Substitutions in a minibinder against thioredoxin

The target was thioredoxin from Betaproteobacteria.

Target sequence: MTNRIIACLCAAWCDTCSAYRAHFERVAAASPQFAFRWIDIEDEADLLGDIDVENFPTVLVADDGEVLFAGTLRPDPAHLQRVIDVVASGAALAPPENVDAWRALARRLAGIRADRD

Starting minibinder sequence: NSEEVLREAFRRNVENMREHLERRYGPGDPDIEELIEELEERAEEVDEENYEESMQELIRAYRDFRKRKRQ

In silico complex, binder last:
Amino acid sequence: MTNRIIACLCAAWCDTCSAYRAHFERVAAASPQFAFRWIDIEDEADLLGDIDVENFPTVLVADDGEVLFAGTLRPDPAHLQRVIDVVASGAALAPPENVDAWRALARRLAGIRADRD
Amino acid sequence: NSEEVLREAFRRNVENMREHLERRYGPGDPDIEELIEELEERAEEVDEENYEESMQELIRAYRDFRKRKRQ
Repeated sequence: MTNRIIACLCAAWCDTCSAYRAHFERVAAASPQFAFRWIDIEDEADLLGDIDVENFPTVLVADDGEVLFAGTLRPDPAHLQRVIDVVASGAALAPPENVDAWRALARRLAGIRADRD
Repeated sequence: NSEEVLREAFRRNVENMREHLERRYGPGDPDIEELIEELEERAEEVDEENYEESMQELIRAYRDFRKRKRQ
């Protein structure tokens, strides 16, 4: 069992996001070891809390509430695949700014209830 | 021509964004109207050379707007 999650944060109004979603889904089909989540930042504002999404697409990779990567990616599948490969190898990636906000999101996605903390 | 196609694509994104913002914050919001006016002016300058930069500016303006509204 794995609690590895890859979440893409995007907005439905933006064509960059609409185009990227197909790429994201193709990578998801090739990477069954992760649970892939597509998150609309307007529809899921409560879920995101204090996260500041500066550009699209923005991706979080997490393992059981631990942040392995968070940042803006180029809107192409090769960049996402590279991040997946690095995480799968066990190599460290630079932590994001405001890692606490990203960790809170990672914990919420993993089902770790925020109101018990 | 290709510039016109890109300009129309940019305008569509601005209209899509306006629609979503009005759903969230209400139609007729003067801050939304101001933002849209600025972006529609930007749209007149969109071309093949600057399209990607223009889209990045659009997304950044949206992010800045959301930050101001959450205060």

All structures described here were computed models, and all binding outcomes were predictions drawn from them rather than measurements.

Step 1. On the matter of L58F, predicted binding suffered relative to the starting design. Leu58, in the binder's helix 3, had rested against the indole ring of target Trp13. The variant could not be placed reliably on the target, so its contacts were unknown, but a larger, rigid ring may have fitted poorly where leucine sat. The starting design remained the current lead.

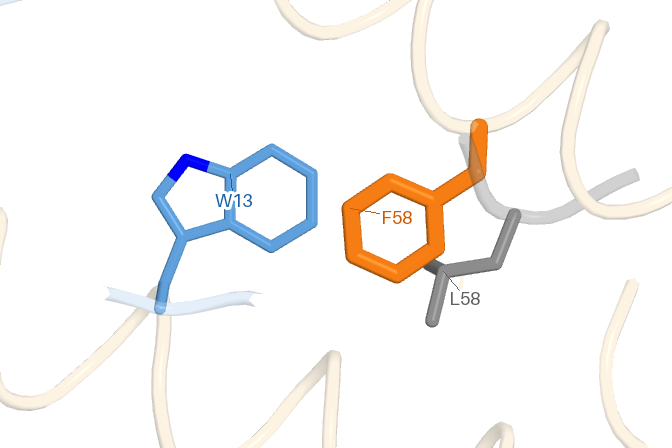
L58F beside target Trp13, with the old side chain in gray, the new one in orange and the target in blue. Each close-up shows one of several predicted models, with close polar atoms joined by dashes; some don't hold up in repeat predictions, and the text doesn't count them.

Step 2. With M17Q+Q56L+L58E in place, predicted binding fell sharply, and the set was dropped. Binder Met17 in helix 1 and Leu58 in helix 3 had both lain against target Trp13, while binder Gln56 only grazed target Asn55. No dependable model of the new complex emerged. Surrounding the indole with an amide and a carboxylate plausibly spoiled a nonpolar contact, although the cost of each substitution could not be separated.

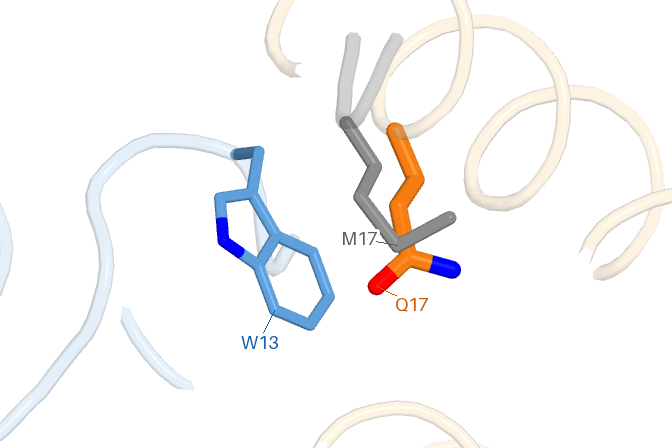
M17Q shown with target Trp13.

Step 3. I judged M17F a predicted loser for binding the target, and the current lead stood. Phenylalanine kept binder position 17 hydrophobic, yet the variant had no well-defined binding position. This suggested that the contact with target Trp13 depended on more than hydrophobicity, perhaps on the slender, flexible shape of methionine.

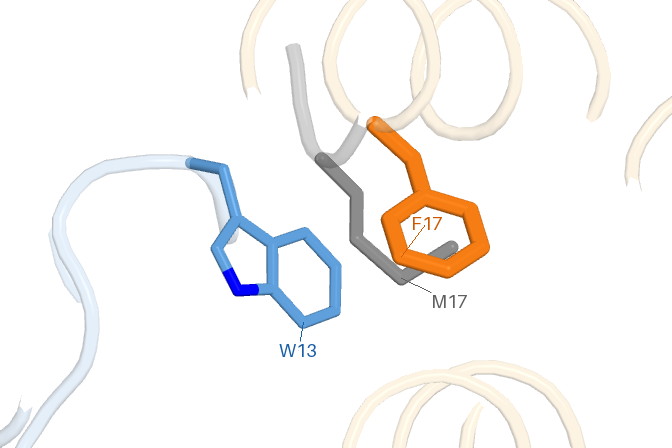
Close-up of M17F and target Trp13.

Step 4. As for L58S+R66K+R70V, modeled binding suffered, and none was kept. In helix 3 of the current lead, Leu58 met target Trp13, Arg66 leaned on target Ile41, and Arg70 brushed target Gly49 and Ile51. The new contacts were uncertain. A small, polar serine would cover less of the indole than leucine, which offered one possible explanation, but either arginine replacement could also have contributed.

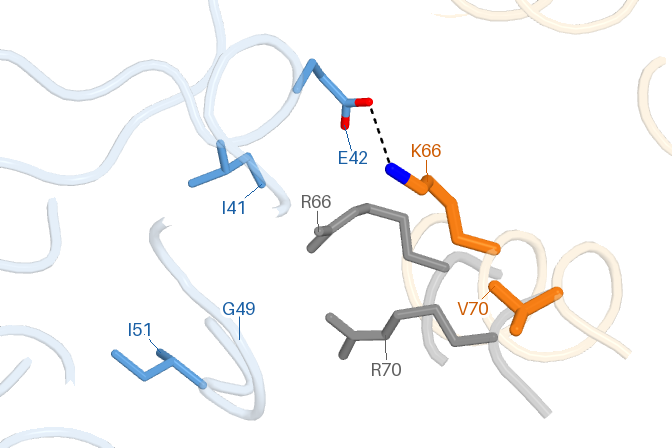
R66K+R70V with target Ile41, Glu42, Gly49 and Ile51.

Step 5. With N13I+M17R in helix 1, expected binding fell, leaving the current lead unchanged. Binder Asn13 had touched target Asp15 and formed a hydrogen bond to its backbone, a bond that an isoleucine side chain cannot make. Arginine at binder position 17 introduced a charge where methionine had met target Trp13. Either could have been costly, and the modeled complex was too uncertain to decide between them.

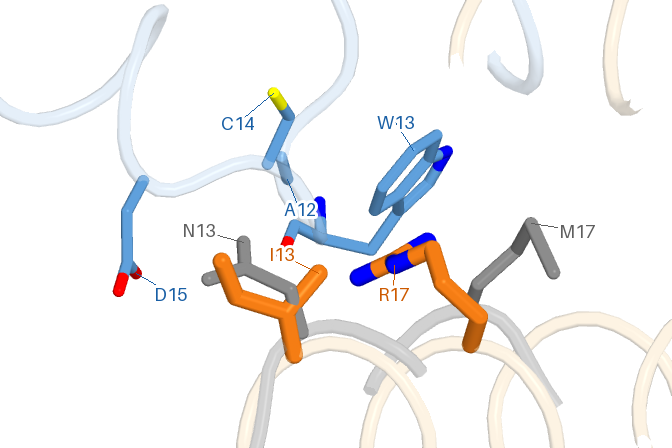
N13I+M17R laid onto the earlier design's pose, with target Ala12, Trp13, Cys14 and Asp15.

Step 6. I counted N13L a loser for predicted binding, and it was not carried forward. Leucine resembles asparagine in size and branching but lacks its amide. Although the variant's placement was unresolved, this single substitution suggested that the hydrogen bond from binder Asn13 to the backbone of target Asp15 was worth more than added nonpolar surface.

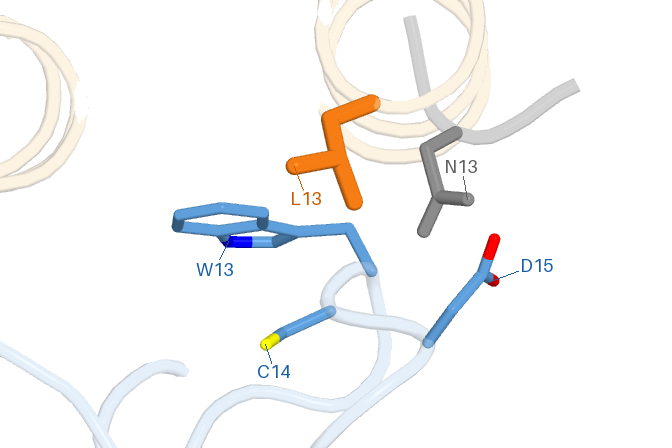
N13L beside target Trp13, Cys14 and Asp15.

Step 7. In the case of M17P+R24Q+R70V, computed binding suffered, and the current lead held. Binder Arg24 in helix 1 had formed salt bridges with target Glu42 and Asp43, which neutral glutamine could not reproduce. Proline at binder position 17 risked both distorting that helix and losing the contact with target Trp13, whereas binder Arg70 had been only marginally engaged. Without a trustworthy model of the variant, these explanations remained inferences.

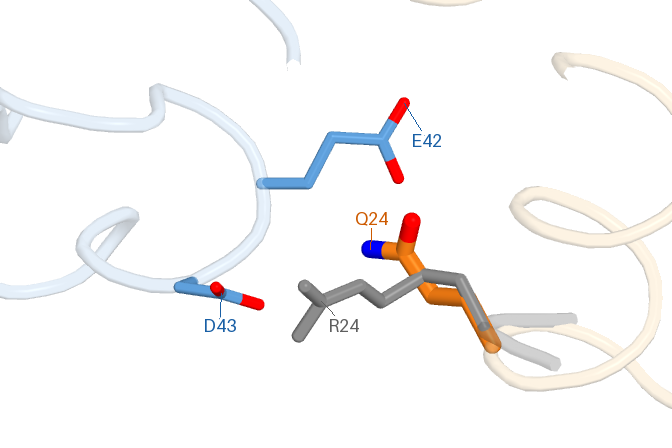
R24Q laid onto the earlier design's pose, with target Glu42 and Asp43.

Step 8. With N13L+Y51F+K67R in place, predicted binding fell steeply, and the set was discarded. N13L again removed the amide that bonded to the backbone of target Asp15. In binder helix 3, Tyr51 had made no lasting target contact, and Lys67 had paired with target Asp52. The loss exceeded that from N13L alone, but no reliable complex was available to show why the conservative additions mattered.

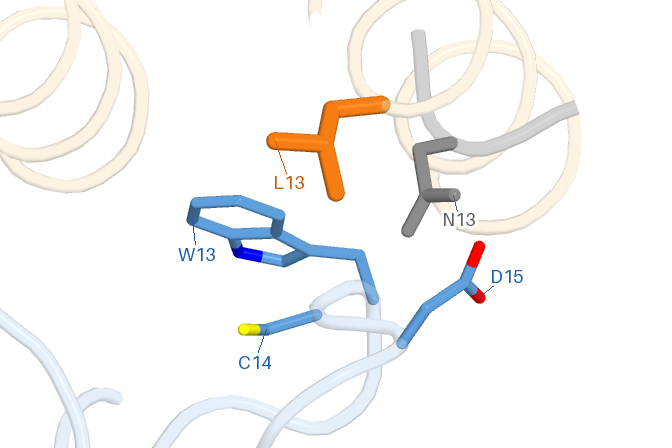
Close-up of N13L with target Trp13, Cys14 and Asp15.

Step 9. I rated R63Q a winner for predicted binding, by a wide margin. Arg63 in binder helix 3 had formed salt bridges with target Asp52 and Glu54. Gln63 instead nestled against target Ile41 and Asp52 and hydrogen-bonded to the backbone of target Val53, while binder Arg66 gained a hydrogen bond to the backbone of target Ile41. The shorter side chain may have let the helix seat more closely, repaying the loss of the charge pairs. This variant became the current lead.

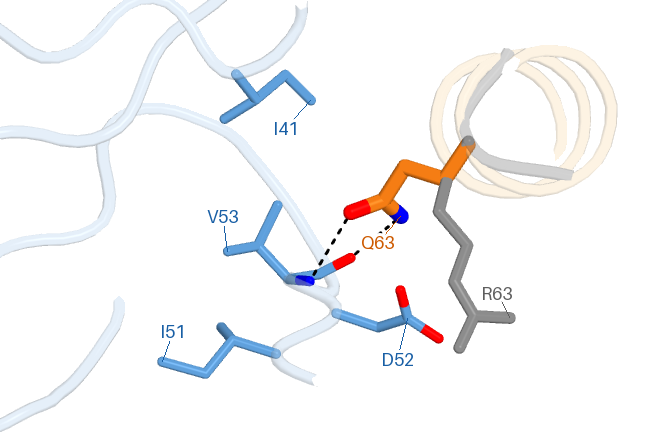
R63Q, with the old binder laid onto the new pose, beside target Ile41, Ile51, Asp52 and Val53.

Step 10. On the matter of R12Y+Q63A, modeled binding suffered greatly, and both were dropped. Arg12 in helix 1 of the current lead had a salt bridge to target Asp15, a residue that tyrosine scarcely reached. Binder Ala63 only grazed target Val53, without the backbone hydrogen bond. Binder Asn16 also lost its hydrogen bonds to target Asp15 and the Trp13 backbone. A new contact between binder Tyr62 and target Phe56 apparently could not offset these polar losses.

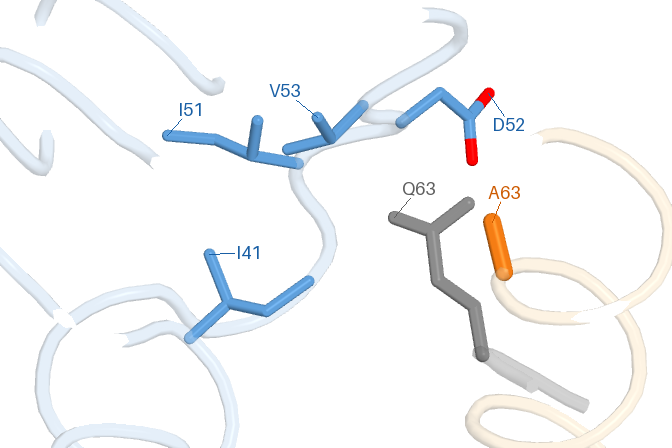
Q63A with target Ile41, Ile51, Asp52 and Val53.

Step 11. With M17I+L58E in place, expected binding fell far below that of the current lead, which was retained. Both original side chains had contacted target Trp13, and the variant could not be positioned with any certainty. As in step 2, a carboxylate near the indole was a likely liability, although branched isoleucine may also have been a poor stand-in for methionine.

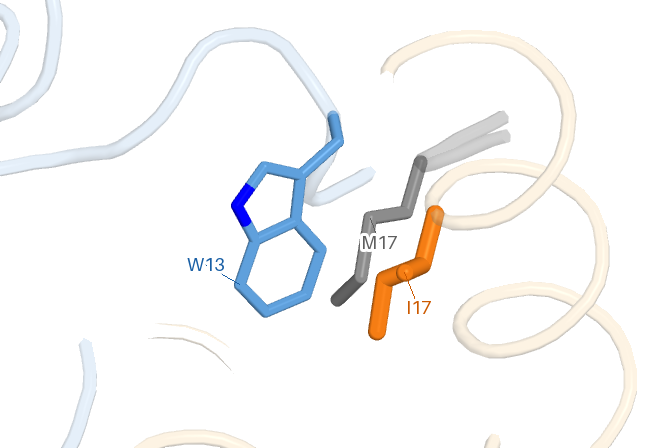
M17I shown with target Trp13.

Step 12. I judged Q63H+R70I a heavy loser for predicted binding, and neither was kept. Binder His63 preserved the hydrogen bond to the target Val53 backbone but lay against target Val53, Glu54 and Phe56 instead of Ile41 and Asp52. Binder Ile70 gave up arginine's contact with target Ala45 and salt bridge to target Asp46. The binder shifted, gaining some contacts but losing the hydrogen bonds from its Asn16 to target Asp15 and from its Arg66 to the target Ile41 backbone. Keeping the Val53 bond was evidently not sufficient.

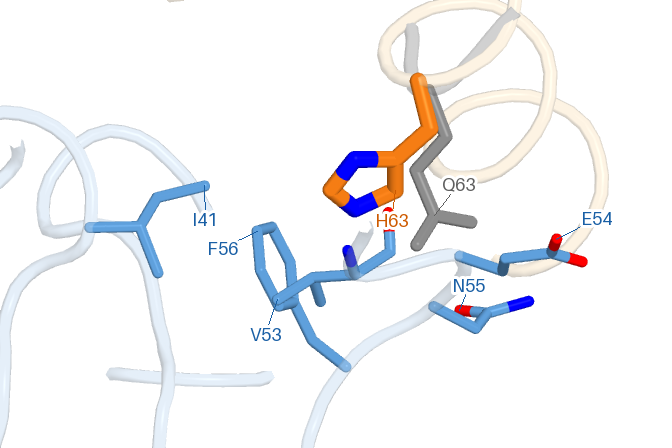
Q63H, with the old binder laid onto the new pose, beside target Ile41, Val53, Glu54, Asn55 and Phe56.

Step 13. As for Q56E+Y62F, predicted binding improved, and both joined R63Q in the current lead. In binder helix 3, Phe62 lost tyrosine's hydrogen bond to target Glu42 but lay against that residue as well as target Trp13 and Ile41. Binder Glu56 kept the contact with target Asn55, despite the like charge of target Glu54 nearby. The ring at position 62 thus seemed more important than its hydroxyl, though neither substitution could be credited alone.

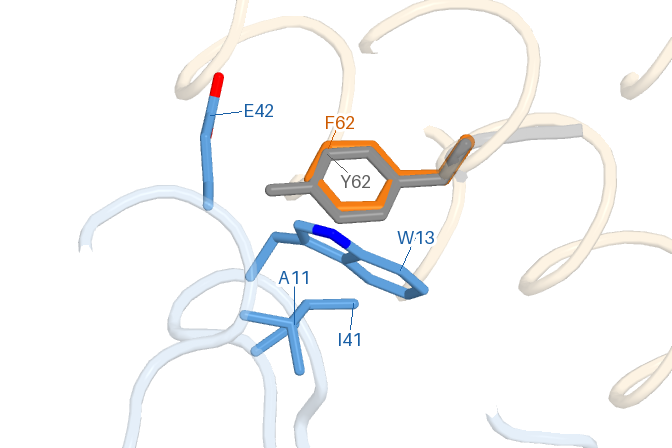
Y62F among target Ala11, Trp13, Ile41 and Glu42.

Step 14. With R24I+R70F in place, computed binding fell, so both arginines stayed. Binder Ile24 still touched target Glu42, but the salt bridges to target Glu42 and Asp43 were gone. Binder Phe70 merely brushed target Glu42, where arginine had met target Ala45 and paired with Asp46. This acidic stretch appeared to favor complementary charge over hydrophobic bulk.

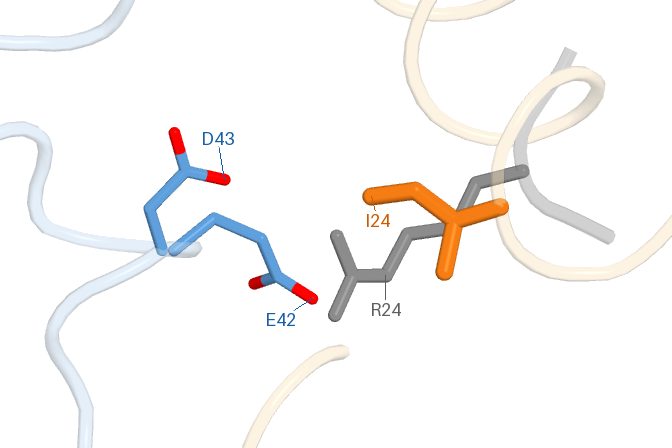
R24I beside target Glu42 and Asp43.

Step 15. I considered K67R about neutral for predicted binding. Arginine at this helix 3 position preserved the salt bridge to target Asp52 and added a hydrogen bond to the backbone of target Ile51. The extra bond brought no evident benefit, perhaps because it only replaced bonds to water. Either positive side chain seemed adequate, and the current lead kept Lys67.

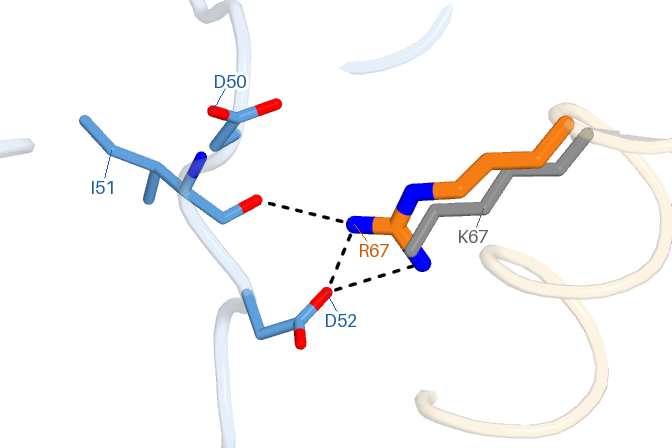
K67R with target Asp50, Ile51 and Asp52.

Step 16. In the case of L58V+I59D+Q63Y, modeled binding suffered severely, and the current lead stood. In binder helix 3, Val58 still met target Trp13, while Asp59 stayed against target Asn55 and Phe56 and bonded to the latter's backbone. Binder Tyr63 exchanged the hydrogen bond to the target Val53 backbone for one to target Asp52. The binder moved, separating its Asn16 from the target Trp13 backbone and its Arg24 from target Asp43. Burying a charge at position 59 or crowding position 63 may have outweighed the new bonds.

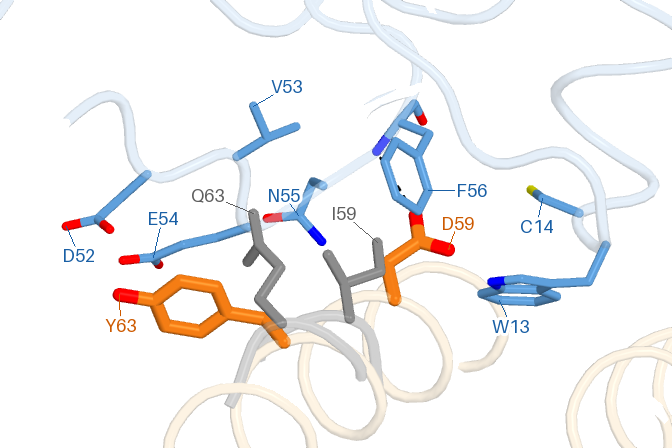
I59D+Q63Y with target Trp13, Cys14 and Asp52 through Phe56.

Step 17. With E48P+L58M+R66L in place, predicted binding rose, and all three entered the current lead. Binder Met58 maintained the contact with target Trp13, which binder Ile59 now reached too. Binder Leu66 remained against target Glu42 without arginine's hydrogen bond to the target Ile41 backbone, and binder Gln63 lost touch with target Asp52. Pro48, in a binder loop, made no persistent target contact. Flexible methionine may have eased the fit around the indole, or proline may have stiffened the loop, but the contributions were not isolated.

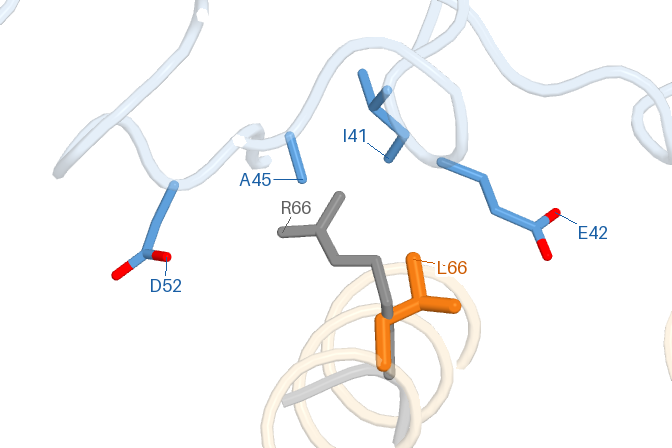
R66L with target Ile41, Glu42, Ala45 and Asp52.

Step 18. I rated N13F+R24H+L66A a loser for predicted binding, by a large margin, and none was adopted. Binder Phe13 lay against target Trp13 and Cys14 but lacked the hydrogen bond to the target Asp15 backbone. Binder His24 lost the salt bridges to target Glu42 and Asp43, although binder Ala66 still touched Glu42. Contacts along helix 3 also rearranged, with binder Ile59 leaving target Trp13 and binder Lys67 parting from target Asp52. The combined loss of polar anchors was a plausible cause.

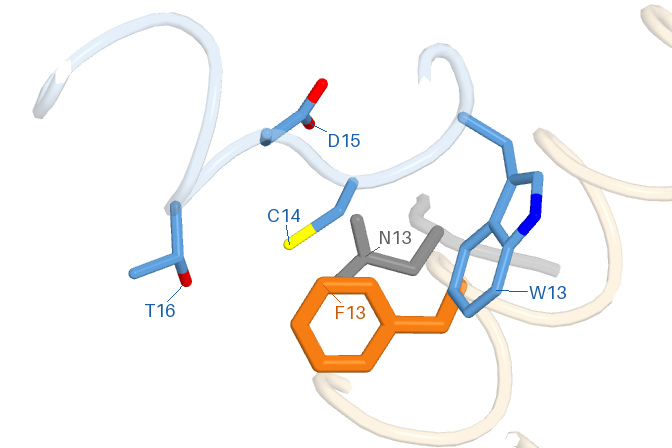
N13F beside target Trp13, Cys14, Asp15 and Thr16.

The best design came from step 17. It carried E48P+Q56E+L58M+Y62F+R63Q+R66L and was predicted to bind far better than the starting design, with a confidently modeled interface.

Final sequence: NSEEVLREAFRRNVENMREHLERRYGPGDPDIEELIEELEERAEEVDPENYEESMEEMIRAFQDFLKRKRQ

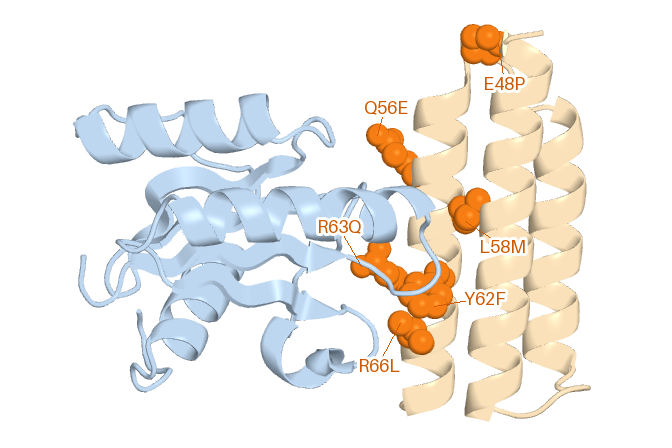
The whole final complex, with the target in pale blue, the binder in pale orange and the side chains that differ from the start as orange spheres.

The predictions favored a binder that surrounded target Trp13 with well-fitted nonpolar side chains: Met17, methionine or leucine at 58, Ile59 and an aromatic ring at 62. They also favored amides that reached the target backbone, with binder Asn13, Asn16 and Gln63 bonding to target Asp15, Trp13 and Val53, respectively. Glutamine at 63 gave the only gain traceable to a single substitution.

Around this center, the favored design met the target's acidic residues with positive charges. Binder Arg12 paired with target Asp15, binder Arg24 with target Glu42 and Asp43, binder Arg60 and Lys67 with target Asp52, and binder Arg70 with target Asp46. Arginine served about as well as lysine at 67, but charge was not wanted everywhere, since position 63 did better without it and position 66 accepted leucine.

The predictions argued most directly against phenylalanine at binder position 17 or 58 and leucine at 13. On the weaker evidence of combined substitutions, they also discouraged polar or charged side chains at 17, 58 and 59, alanine or rings at 63, and removal of the arginines at 12, 24 and 70.